The starting design is an antibody Fv that sits across a helical stretch of a DUF6884 domain-containing protein from Methanobacterium, with both chains contributing to the interface. All structures and binding effects described here are computed predictions, not measurements.

The target sequence is: MKSLCIISCGKKKIWDENPEAGPVKAENLYTGSFTRKCIQYAKKSDFDSWCILSAKYGFLFPDEVVQGQYTECFHNKTSNPITLKNLFLQIKFKELDKCEKITILGGNYYTHMMKKLFSEKEVLNPLNGCKGIGHMMKKLNGLIDTASL

The starting design is: VH: EVQLQESGPSLVKPSQTLSLTCSVTGDSSTSDYWSWIRKFPGNKLEYMGYIFRKDDIEYHPSLKSRISITRDTSKNQHYLQLSSVTTEDTATYYCANIARGYWGEGTLVTVSA VL: DIVLTQSPATLSVTPGDSVSLSCRASQSVNRNLHWYQQKSHESPRLLIKYIFTRASGIPSRFSGSGSGTDFTLSINSVETEDFGMYFCQQMLEFPFTFGGGTKLEIK

Computed backbone of the complex, before any changes:
């Protein structure tokens, strides 16, 4: 695996909109428009693999099943989100450190986190420099259009 | 090859401090994750705690008041101190680098009057 | 803490038998369930990671299955070198907990 795309944690989960959804694949976990665009970009691009970051479960590949709703949130420390050191263990056990290039889709918080975890790898954020969610969405739409060619 | 070796006293009296050293040899100079795990009589394993990178430490809640995990990078050594021991602390103690899959050979420590 | 319950406590078998070892978690650990082997006077050895994936150098007679809270380690055609203790471990959240173990012994 040479290239990996990591999609940052979304705010809304499927059970916020449909409490009766039951277990879902990780690719359907987050329902917000930003996350859906990130997934669209990841699927259209030539990454060898992509995964989603979960505040409860860490790195989730698209086919991994999540059983139900959870409250863990990286921006709420009292929710006891998964720790940096546990994410580091997942990187080793899932062999994500065998990738040469890491692409992170998200804000500065997640970019900084990925740079700490993948300290010996090239970590790129195509959305770097954006001033907010609206700017990120616009840039992401442009990236998706280019990837289609 | 990375090798981990625990060392320290095999017998400790109740109320004393148990002190163990983990010596690391081989090509693992850049490891970021060091753990202490113990196995009680009866084969129960307990993850006591770890030190991650320079100073990010996590202790098992039941041990938090009496455990200390430290490191000396110049000696390539990691240390466990467990204060106020009782006979219930009798166990085989392992140091480990879980992220790399390396375990020490373990050292039996008996707490007895 | 997430409690892992292993059963049976002891399995007595003849080499060549196939066996299944059970591990049940008190709450979902998703795929964060690992299996270790520990032979007498040895350190634990990682067998299976993330329910299904054999660690490097582990023979194909070892396999894992399950989901969420119920997990199984299978050994197809037990060899004499396989006798010893087997532990499941969750690494979803600290403290990382182990099951009580299953002893695989010669009949």
């Amino acid at each position: 695996m040479k290239s990996l795309c990591i999609i940052s944690c979304g705010k809304k989960k499927i059970w916020d909109e449909n409490p009766e959804a039951g277990p879902v694949k990780a690719e359907n976990l987050y329902t917000g428009s930003f996350t859906r665009k990130c997934i669209q970009y990841a699927k259209k691009s030539d990454f060898d693999s992509w995964c989603i970051l979960s505040a409860k479960y860490g790195f989730l590949f698209p086919d991994e099943v999540v059983q139900g709703q959870y409250t863990e949130c990286f921006h709420n420390k009292t929710s006891n989100p998964i720790t940096l050191k546990n994410l580091f263990l997942q990187i080793k056990f899932k062999e994500l450190d065998k990738c040469e290039k890491i692409t992170i889709l998200g804000g500065n918080y997640y970019t900084h986190m990925m740079k700490k975890l993948f300290s010996e790898k090239e970590v790129l954020n195509p959305l770097n420099g954006c001033k907010g969610i609206g700017h990120m969405m616009k840039k992401l739409n442009g990236l998706i259009d280019t990837a289609s060619l | 090859e990375v090798q981990l070796q625990e060392s320290g006293p095999s017998l400790v009296k109740p109320s004393q401090t148990l002190s163990l050293t983990c010596s690391v040899t081989g090509d693992s100079s850049t490891s970021d994750y060091w753990s202490w795990i113990r196995k009680f009589p009866g084969n129960k394993l307990e993850y006591m705690g770890y030190i991650f990178r320079k100073d990010d430490i996590e202790y098992h809640p039941s041990l938090k008041s009496r455990i200390s995990i430290t490191r000396d990078t110049s000696k390539n050594q990691h240390y466990l101190q467990l204060s106020s021991v009782t006979t219930e602390d009798t166990a085989t103690y392992y140091c480990a680098n879980i992220a790399r899959g390396y375990w020490g050979e373990g050292t039996l420590v008996t707490v007895s009057a | 803490d997430i409690v892992l319950t292993q059963s049976p406590a002891t399995l007595s078998v003849t080499p060549g038998d196939s066996v299944s070892l059970s591990c049940r978690a008190s709450q979902s650990v998703n795929r964060n369930l690992h299996w270790y082997q520990q032979k007498s006077h040895e350190s634990p050895r990682l067998l299976i990671k993330y329910i299904f994936t054999r660690a490097s150098g582990i023979p194909s007679r070892f396999s894992g299955s399950g989901s969420g809270t119920d997990f199984t380690l299978s050994i197809n055609s037990v060899e004499t070198e396989d006798f010893g203790m087997y532990f499941c471990q969750q690494m979803l959240e600290f403290p990382f907990t182990f099951g009580g173990g299953t002893k695989l012994e010669i009949k």

Numbering runs sequentially along each chain rather than by an antibody scheme. Binder residues are marked heavy or light, and unmarked residues belong to the target. Both CDR3 loops gather around the target's Leu89 and Phe93. On one side, acidic residues of heavy CDR2 pair with Lys85, and on another, light CDR1 lies against Tyr57, Glu64 and Gln67. Each variant is compared with its parent, the best design up to that point.

The first variant changes heavy Phe52 to Leu, heavy Asp56 to Phe and heavy Ala99 to Arg. In the parent, the phenylalanine rests against Lys85 and Phe88, the aspartate forms a salt bridge with Lys85, and the alanine touches Lys92. The takeaway is that predicted binding deteriorates sharply, so the parent stays. No reliable pose emerges. Losing a salt bridge and placing arginine beside a lysine could both hurt, but the edits cannot be separated.

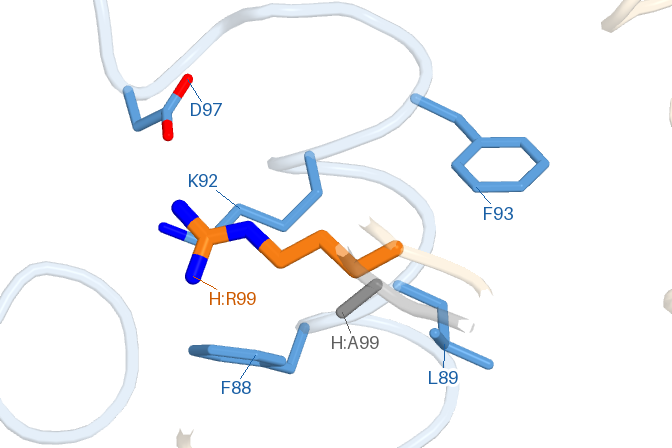
Heavy Ala99 to Arg is laid onto the parent's pose near Phe88, Leu89, Lys92, Phe93 and Asp97, with the old side chain gray, the new one orange and target residues blue. In every panel, a dashed line is a polar contact in that particular model; the text follows the consensus of the predictions, so the two can differ.

Light Phe96 to Ile replaces a CDR3 ring that lies against Asn86 and Leu89. This edit lowers predicted affinity and is dropped. Isoleucine reaches only Leu89, and the backbone hydrogen bond from light Leu92 to Asn86 disappears, suggesting that the smaller side chain fills this space less well.

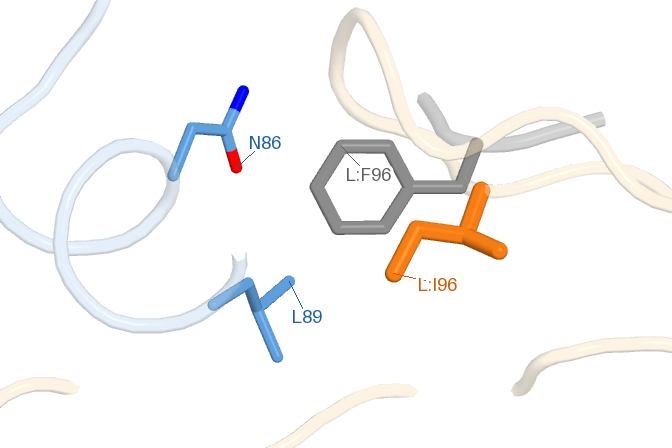
Light Phe96 to Ile is shown with target Asn86 and Leu89.

Heavy Asp56 to Gln neutralizes a residue that contacts Lys85 and pairs with its charge. Once the edit is made, the modelled interaction is undermined, and the parent is kept. Glutamine only grazes Phe88. Lys85 gains a hydrogen bond to the backbone of heavy Ile57 but loses its contacts with heavy Tyr50, heavy Phe52 and heavy Glu58. The aspartate probably helps hold the lysine against this loop.

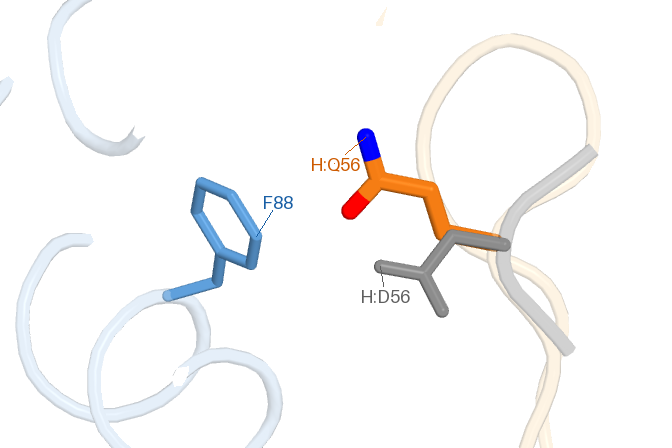
Heavy Asp56 to Gln appears beside target Phe88, with the parent laid onto the new pose.

Light Asn30 to Asp puts a negative charge on a CDR1 residue that rests on Tyr57. The edit leaves the predicted hold on the target tighter, and this variant becomes the parent. The aspartate itself just brushes Lys56, but the pose shifts. Heavy Asp32 gains a salt bridge with Lys92 while approaching the like-charged Asp97, and some packing against Lys85 and Glu64 is lost. The benefit may owe as much to this repositioning as to local attraction.

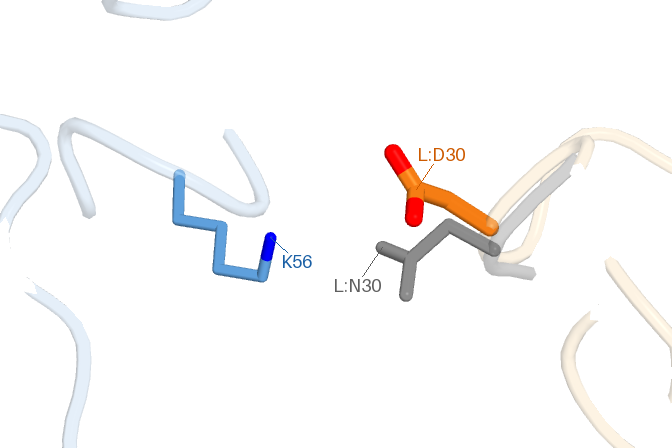
Light Asn30 to Asp appears beside target Lys56, with the parent laid onto the new pose.

Heavy Tyr33 to His alters a CDR1 residue that now covers Phe88 and Leu89 and hydrogen-bonds to the Lys85 backbone. Here predicted binding deteriorates greatly, and the tyrosine is retained. The binder adopts a different pose, with histidine against Phe93. The shorter, more polar ring presumably cannot supply the same packing and hydrogen bond.

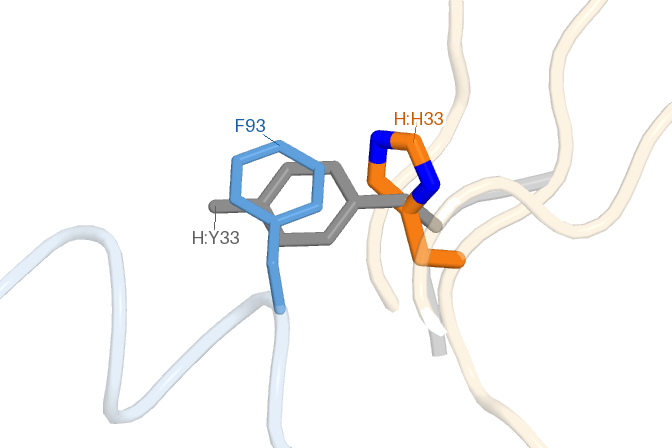
Heavy Tyr33 to His is shown with target Phe93, the parent overlaid on the new pose.

The next variant combines heavy Asp32 to Ser, heavy Phe52 to Trp and light Tyr50 to Phe. The aspartate pairs with Lys92, the phenylalanine touches Phe88, and the tyrosine lies across Gln90, Phe93 and Lys94. Together the edits lower predicted affinity steeply, and none is kept. The binder cannot be placed with confidence, so contacts do not reveal whether the lost charge, larger ring or missing hydroxyl matters.

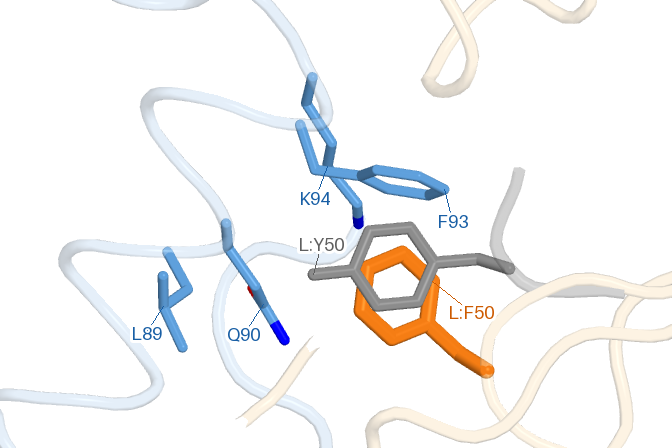
Light Tyr50 to Phe is shown among target Leu89, Gln90, Phe93 and Lys94.

Heavy Ser29 to Asp, light Arg31 to Leu and light Met91 to Ile follow. The serine lies just within reach of Lys92 and Glu120, the arginine bonds to Glu64 and the Val65 backbone, and the methionine contacts Leu89 and Phe93. Once these edits are made, the computed interaction is strengthened, and all three are carried forward. The new aspartate forms a salt bridge with Lys92, though near Asp97, leucine settles against Tyr57, and isoleucine keeps the methionine's partners. Heavy Tyr33 gains contact with Lys92 and heavy Ile98 with Phe93, while hydrogen bonds to the Lys85 and Lys116 backbones are lost. Added nonpolar packing and the new charge pair plausibly outweigh the losses.

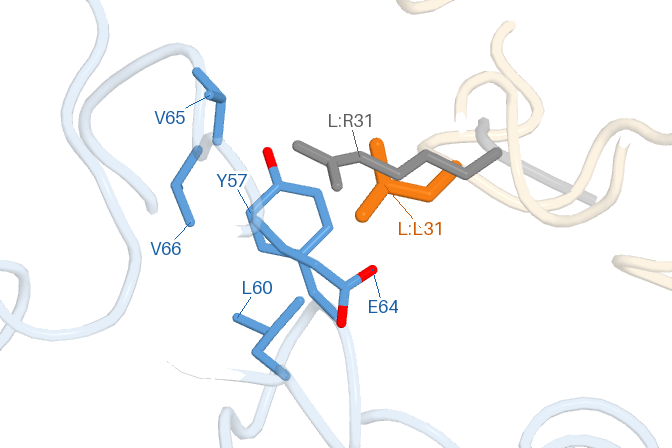
Light Arg31 to Leu is shown with target Tyr57, Leu60, Glu64, Val65 and Val66.

Heavy Ile98 to Glu introduces a charge where CDR3 meets Phe93. It leaves the predicted hold far looser and is discarded. Glutamate makes only marginal contact with the ring, and heavy Asp29 loses its salt bridge to Lys92. A carboxylate is costly to strip of water, and an aromatic face probably offers little in return.

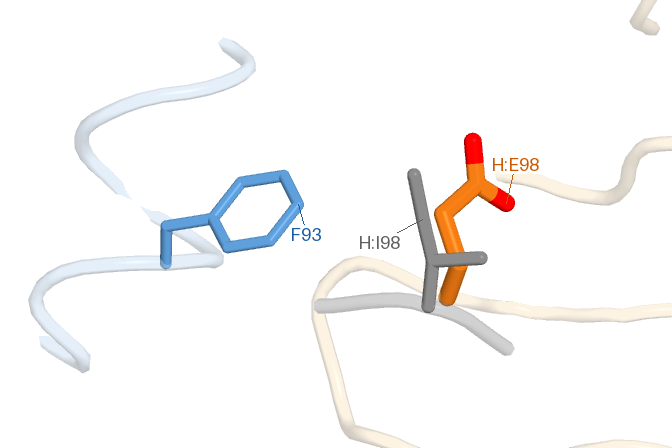
Heavy Ile98 to Glu is shown beside target Phe93.

Another variant joins heavy Asp29 to Glu, heavy Ala99 to Tyr and light Lys49 to Glu. The aspartate pairs with Lys92, the alanine fits against Lys92 and Phe93, and the framework lysine engages both Phe93 and Glu95. The result is that predicted binding deteriorates severely, and the parent stands. No dependable pose is found. Repulsion from Glu95 and crowding by the tyrosine are possible causes, though neither is isolated.

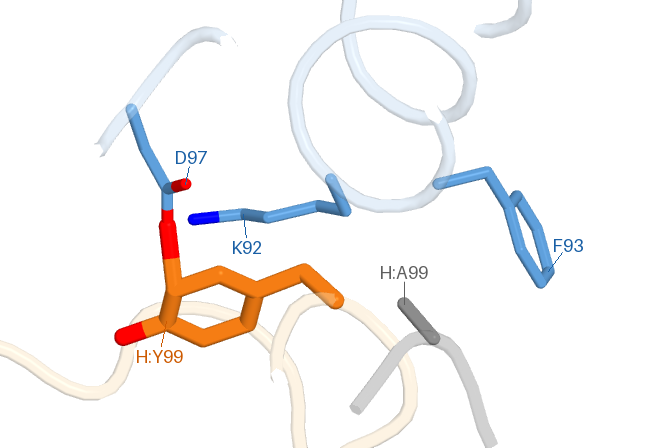
Heavy Ala99 to Tyr is shown with target Lys92, Phe93 and Asp97.

Heavy Tyr50 to Ser, heavy Ala99 to Leu and light Leu92 to Ile are made together. The tyrosine skims Lys85, the alanine contacts Lys92 and Phe93, and the leucine's backbone hydrogen-bonds to Asn86. This set lowers predicted affinity and is not adopted. Serine has no lasting contact, isoleucine loses the hydrogen bond, and the new leucine extends to Leu89, while heavy Asp29 parts from Lys92. The extra packing apparently fails to repay the lost polar bonds.

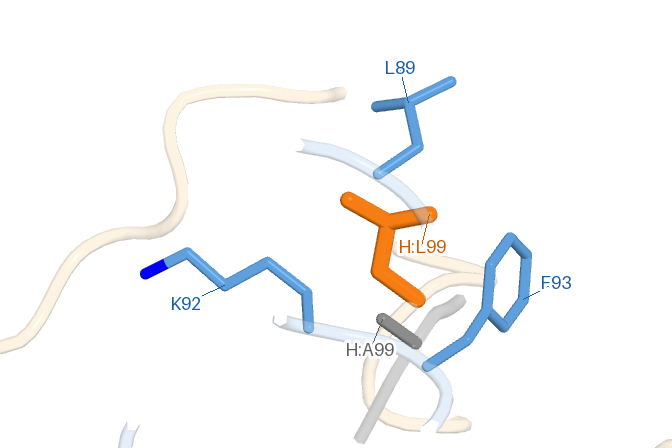
Heavy Ala99 to Leu is shown with target Leu89, Lys92 and Phe93.

The following variant carries heavy Phe52 to Trp, light Asp30 to Tyr and light Tyr50 to Val. The phenylalanine meets Phe88, the aspartate pairs with Lys56 and touches Tyr57, and the tyrosine spans Gln90, Phe93 and Lys94. With these edits in place, the modelled interaction is badly undermined, so the parent remains. The pose is too uncertain to explain why. Both variants that install this tryptophan and replace light Tyr50 fare very poorly, which casts suspicion on either change.

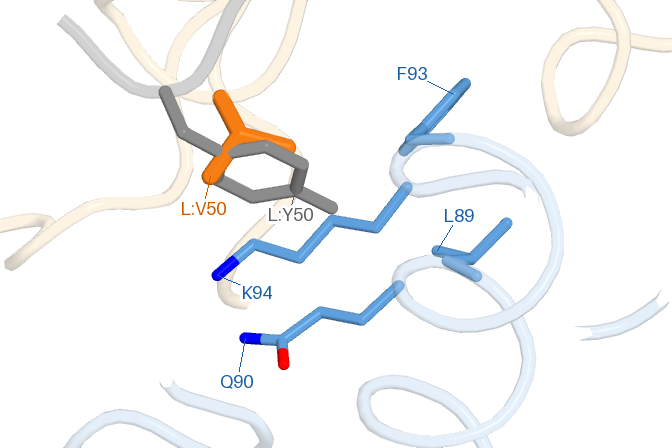
Light Tyr50 to Val is shown among target Leu89, Gln90, Phe93 and Lys94.

Heavy Asp32 to Glu, light Ile91 to Thr and light Leu92 to Lys come next. The aspartate pairs with target Lys92 near Asp97, the isoleucine contacts Leu89 and Phe93, and the leucine's backbone bonds to Asn86. The edits leave the predicted hold tighter, making this variant the parent. Both light positions keep their contacts, while the glutamate stays near Asp97 without the salt bridge. Target Lys92 also leaves heavy Asp29, and instead meets heavy Arg100 and the backbone of heavy Ser31. Heavy Tyr33 gains a hydrogen bond to the Leu89 backbone. This reorganized network may explain the gain, which belongs to the edits jointly.

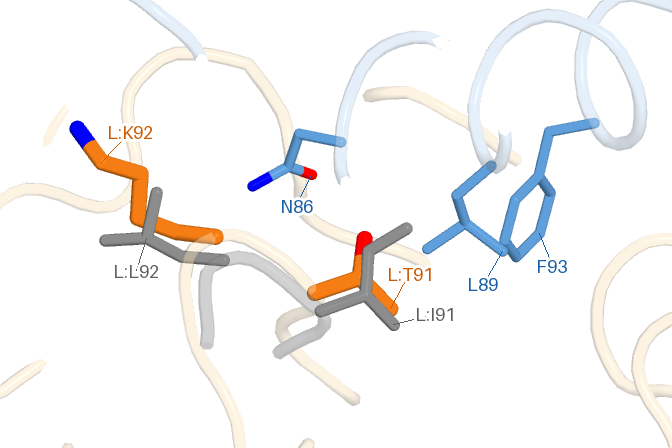
Light Ile91 to Thr and light Leu92 to Lys are shown with target Asn86, Leu89 and Phe93.

A further variant makes heavy Glu58 to Arg, heavy Ala99 to Pro and light Asp30 to His. The glutamate and aspartate form salt bridges with Lys85 and Lys56 respectively, and the alanine still touches Lys92 and Phe93. The takeaway is that predicted binding holds roughly steady, and the parent is retained. Proline and histidine preserve the packing at their positions, but both bridges vanish, arginine sits near the like-charged Lys85, and heavy Ile98 leaves Phe93. The contacts do not explain why this costs so little.

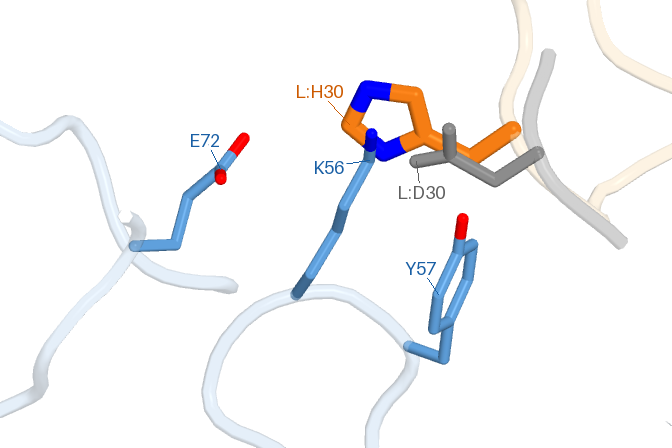
Light Asp30 to His is shown with target Lys56, Tyr57 and Glu72.

Heavy Arg53 to Gly, heavy Arg100 to Gln and light Asp30 to Ala each remove a charge. The first arginine rests on Phe88, the second bonds to Asp97 and the Lys92 backbone, and the aspartate engages Lys56 and Tyr57. The combination lowers predicted affinity and is set aside. Glycine makes no stable contact, glutamine scarcely reaches Lys98, and alanine keeps only Tyr57. A new salt bridge from heavy Glu32 to Lys92 seems insufficient compensation.

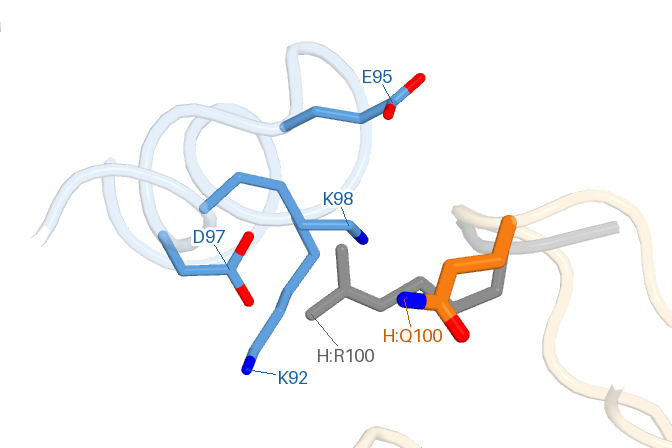
Heavy Arg100 to Gln is shown with target Lys92, Glu95, Asp97 and Lys98.

The best design overall therefore carries heavy Ser29 to Asp, heavy Asp32 to Glu, light Asn30 to Asp, light Arg31 to Leu, light Met91 to Thr and light Leu92 to Lys. It is predicted to bind far better than the start, and its interface is modelled with confidence.

Its sequence is: VH: EVQLQESGPSLVKPSQTLSLTCSVTGDSDTSEYWSWIRKFPGNKLEYMGYIFRKDDIEYHPSLKSRISITRDTSKNQHYLQLSSVTTEDTATYYCANIARGYWGEGTLVTVSA VL: DIVLTQSPATLSVTPGDSVSLSCRASQSVDLNLHWYQQKSHESPRLLIKYIFTRASGIPSRFSGSGSGTDFTLSINSVETEDFGMYFCQQTKEFPFTFGGGTKLEIK

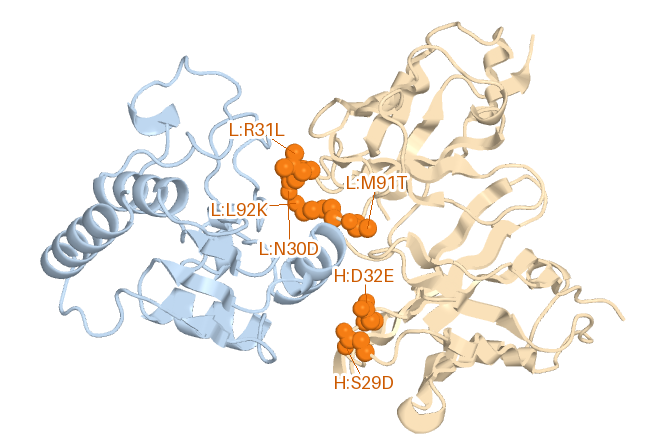
The whole final complex shows the target in pale blue and the binder in pale orange, with side chains that differ from the start as orange spheres.

The predictions favor a largely nonpolar core around target Phe88, Leu89 and Phe93. Single edits support tyrosine at heavy 33, a hydrophobic residue at heavy 98 and phenylalanine at light 96. Combined edits suggest, less firmly, keeping heavy Phe52, light Tyr50 and a compact alanine or proline at heavy 99. Light 91 maintains its packing as methionine, isoleucine or threonine, and leucine at light 31 suits Tyr57.

Around this core, the predictions favor aspartate at heavy 56 for Lys85 and at light 30 near Lys56, although histidine is tolerated at the latter in combination. Light Lys49 and heavy Arg100 complement Glu95 and Asp97, and the backbone bond from light 92 to Asn86 appears worth preserving. Salt bridges alone are a poor guide, since some are lost without a net penalty. The clearest things to avoid are an acid at heavy 98, smaller replacements for the rings at heavy 33 and light 96, and loss of the charge at heavy 56.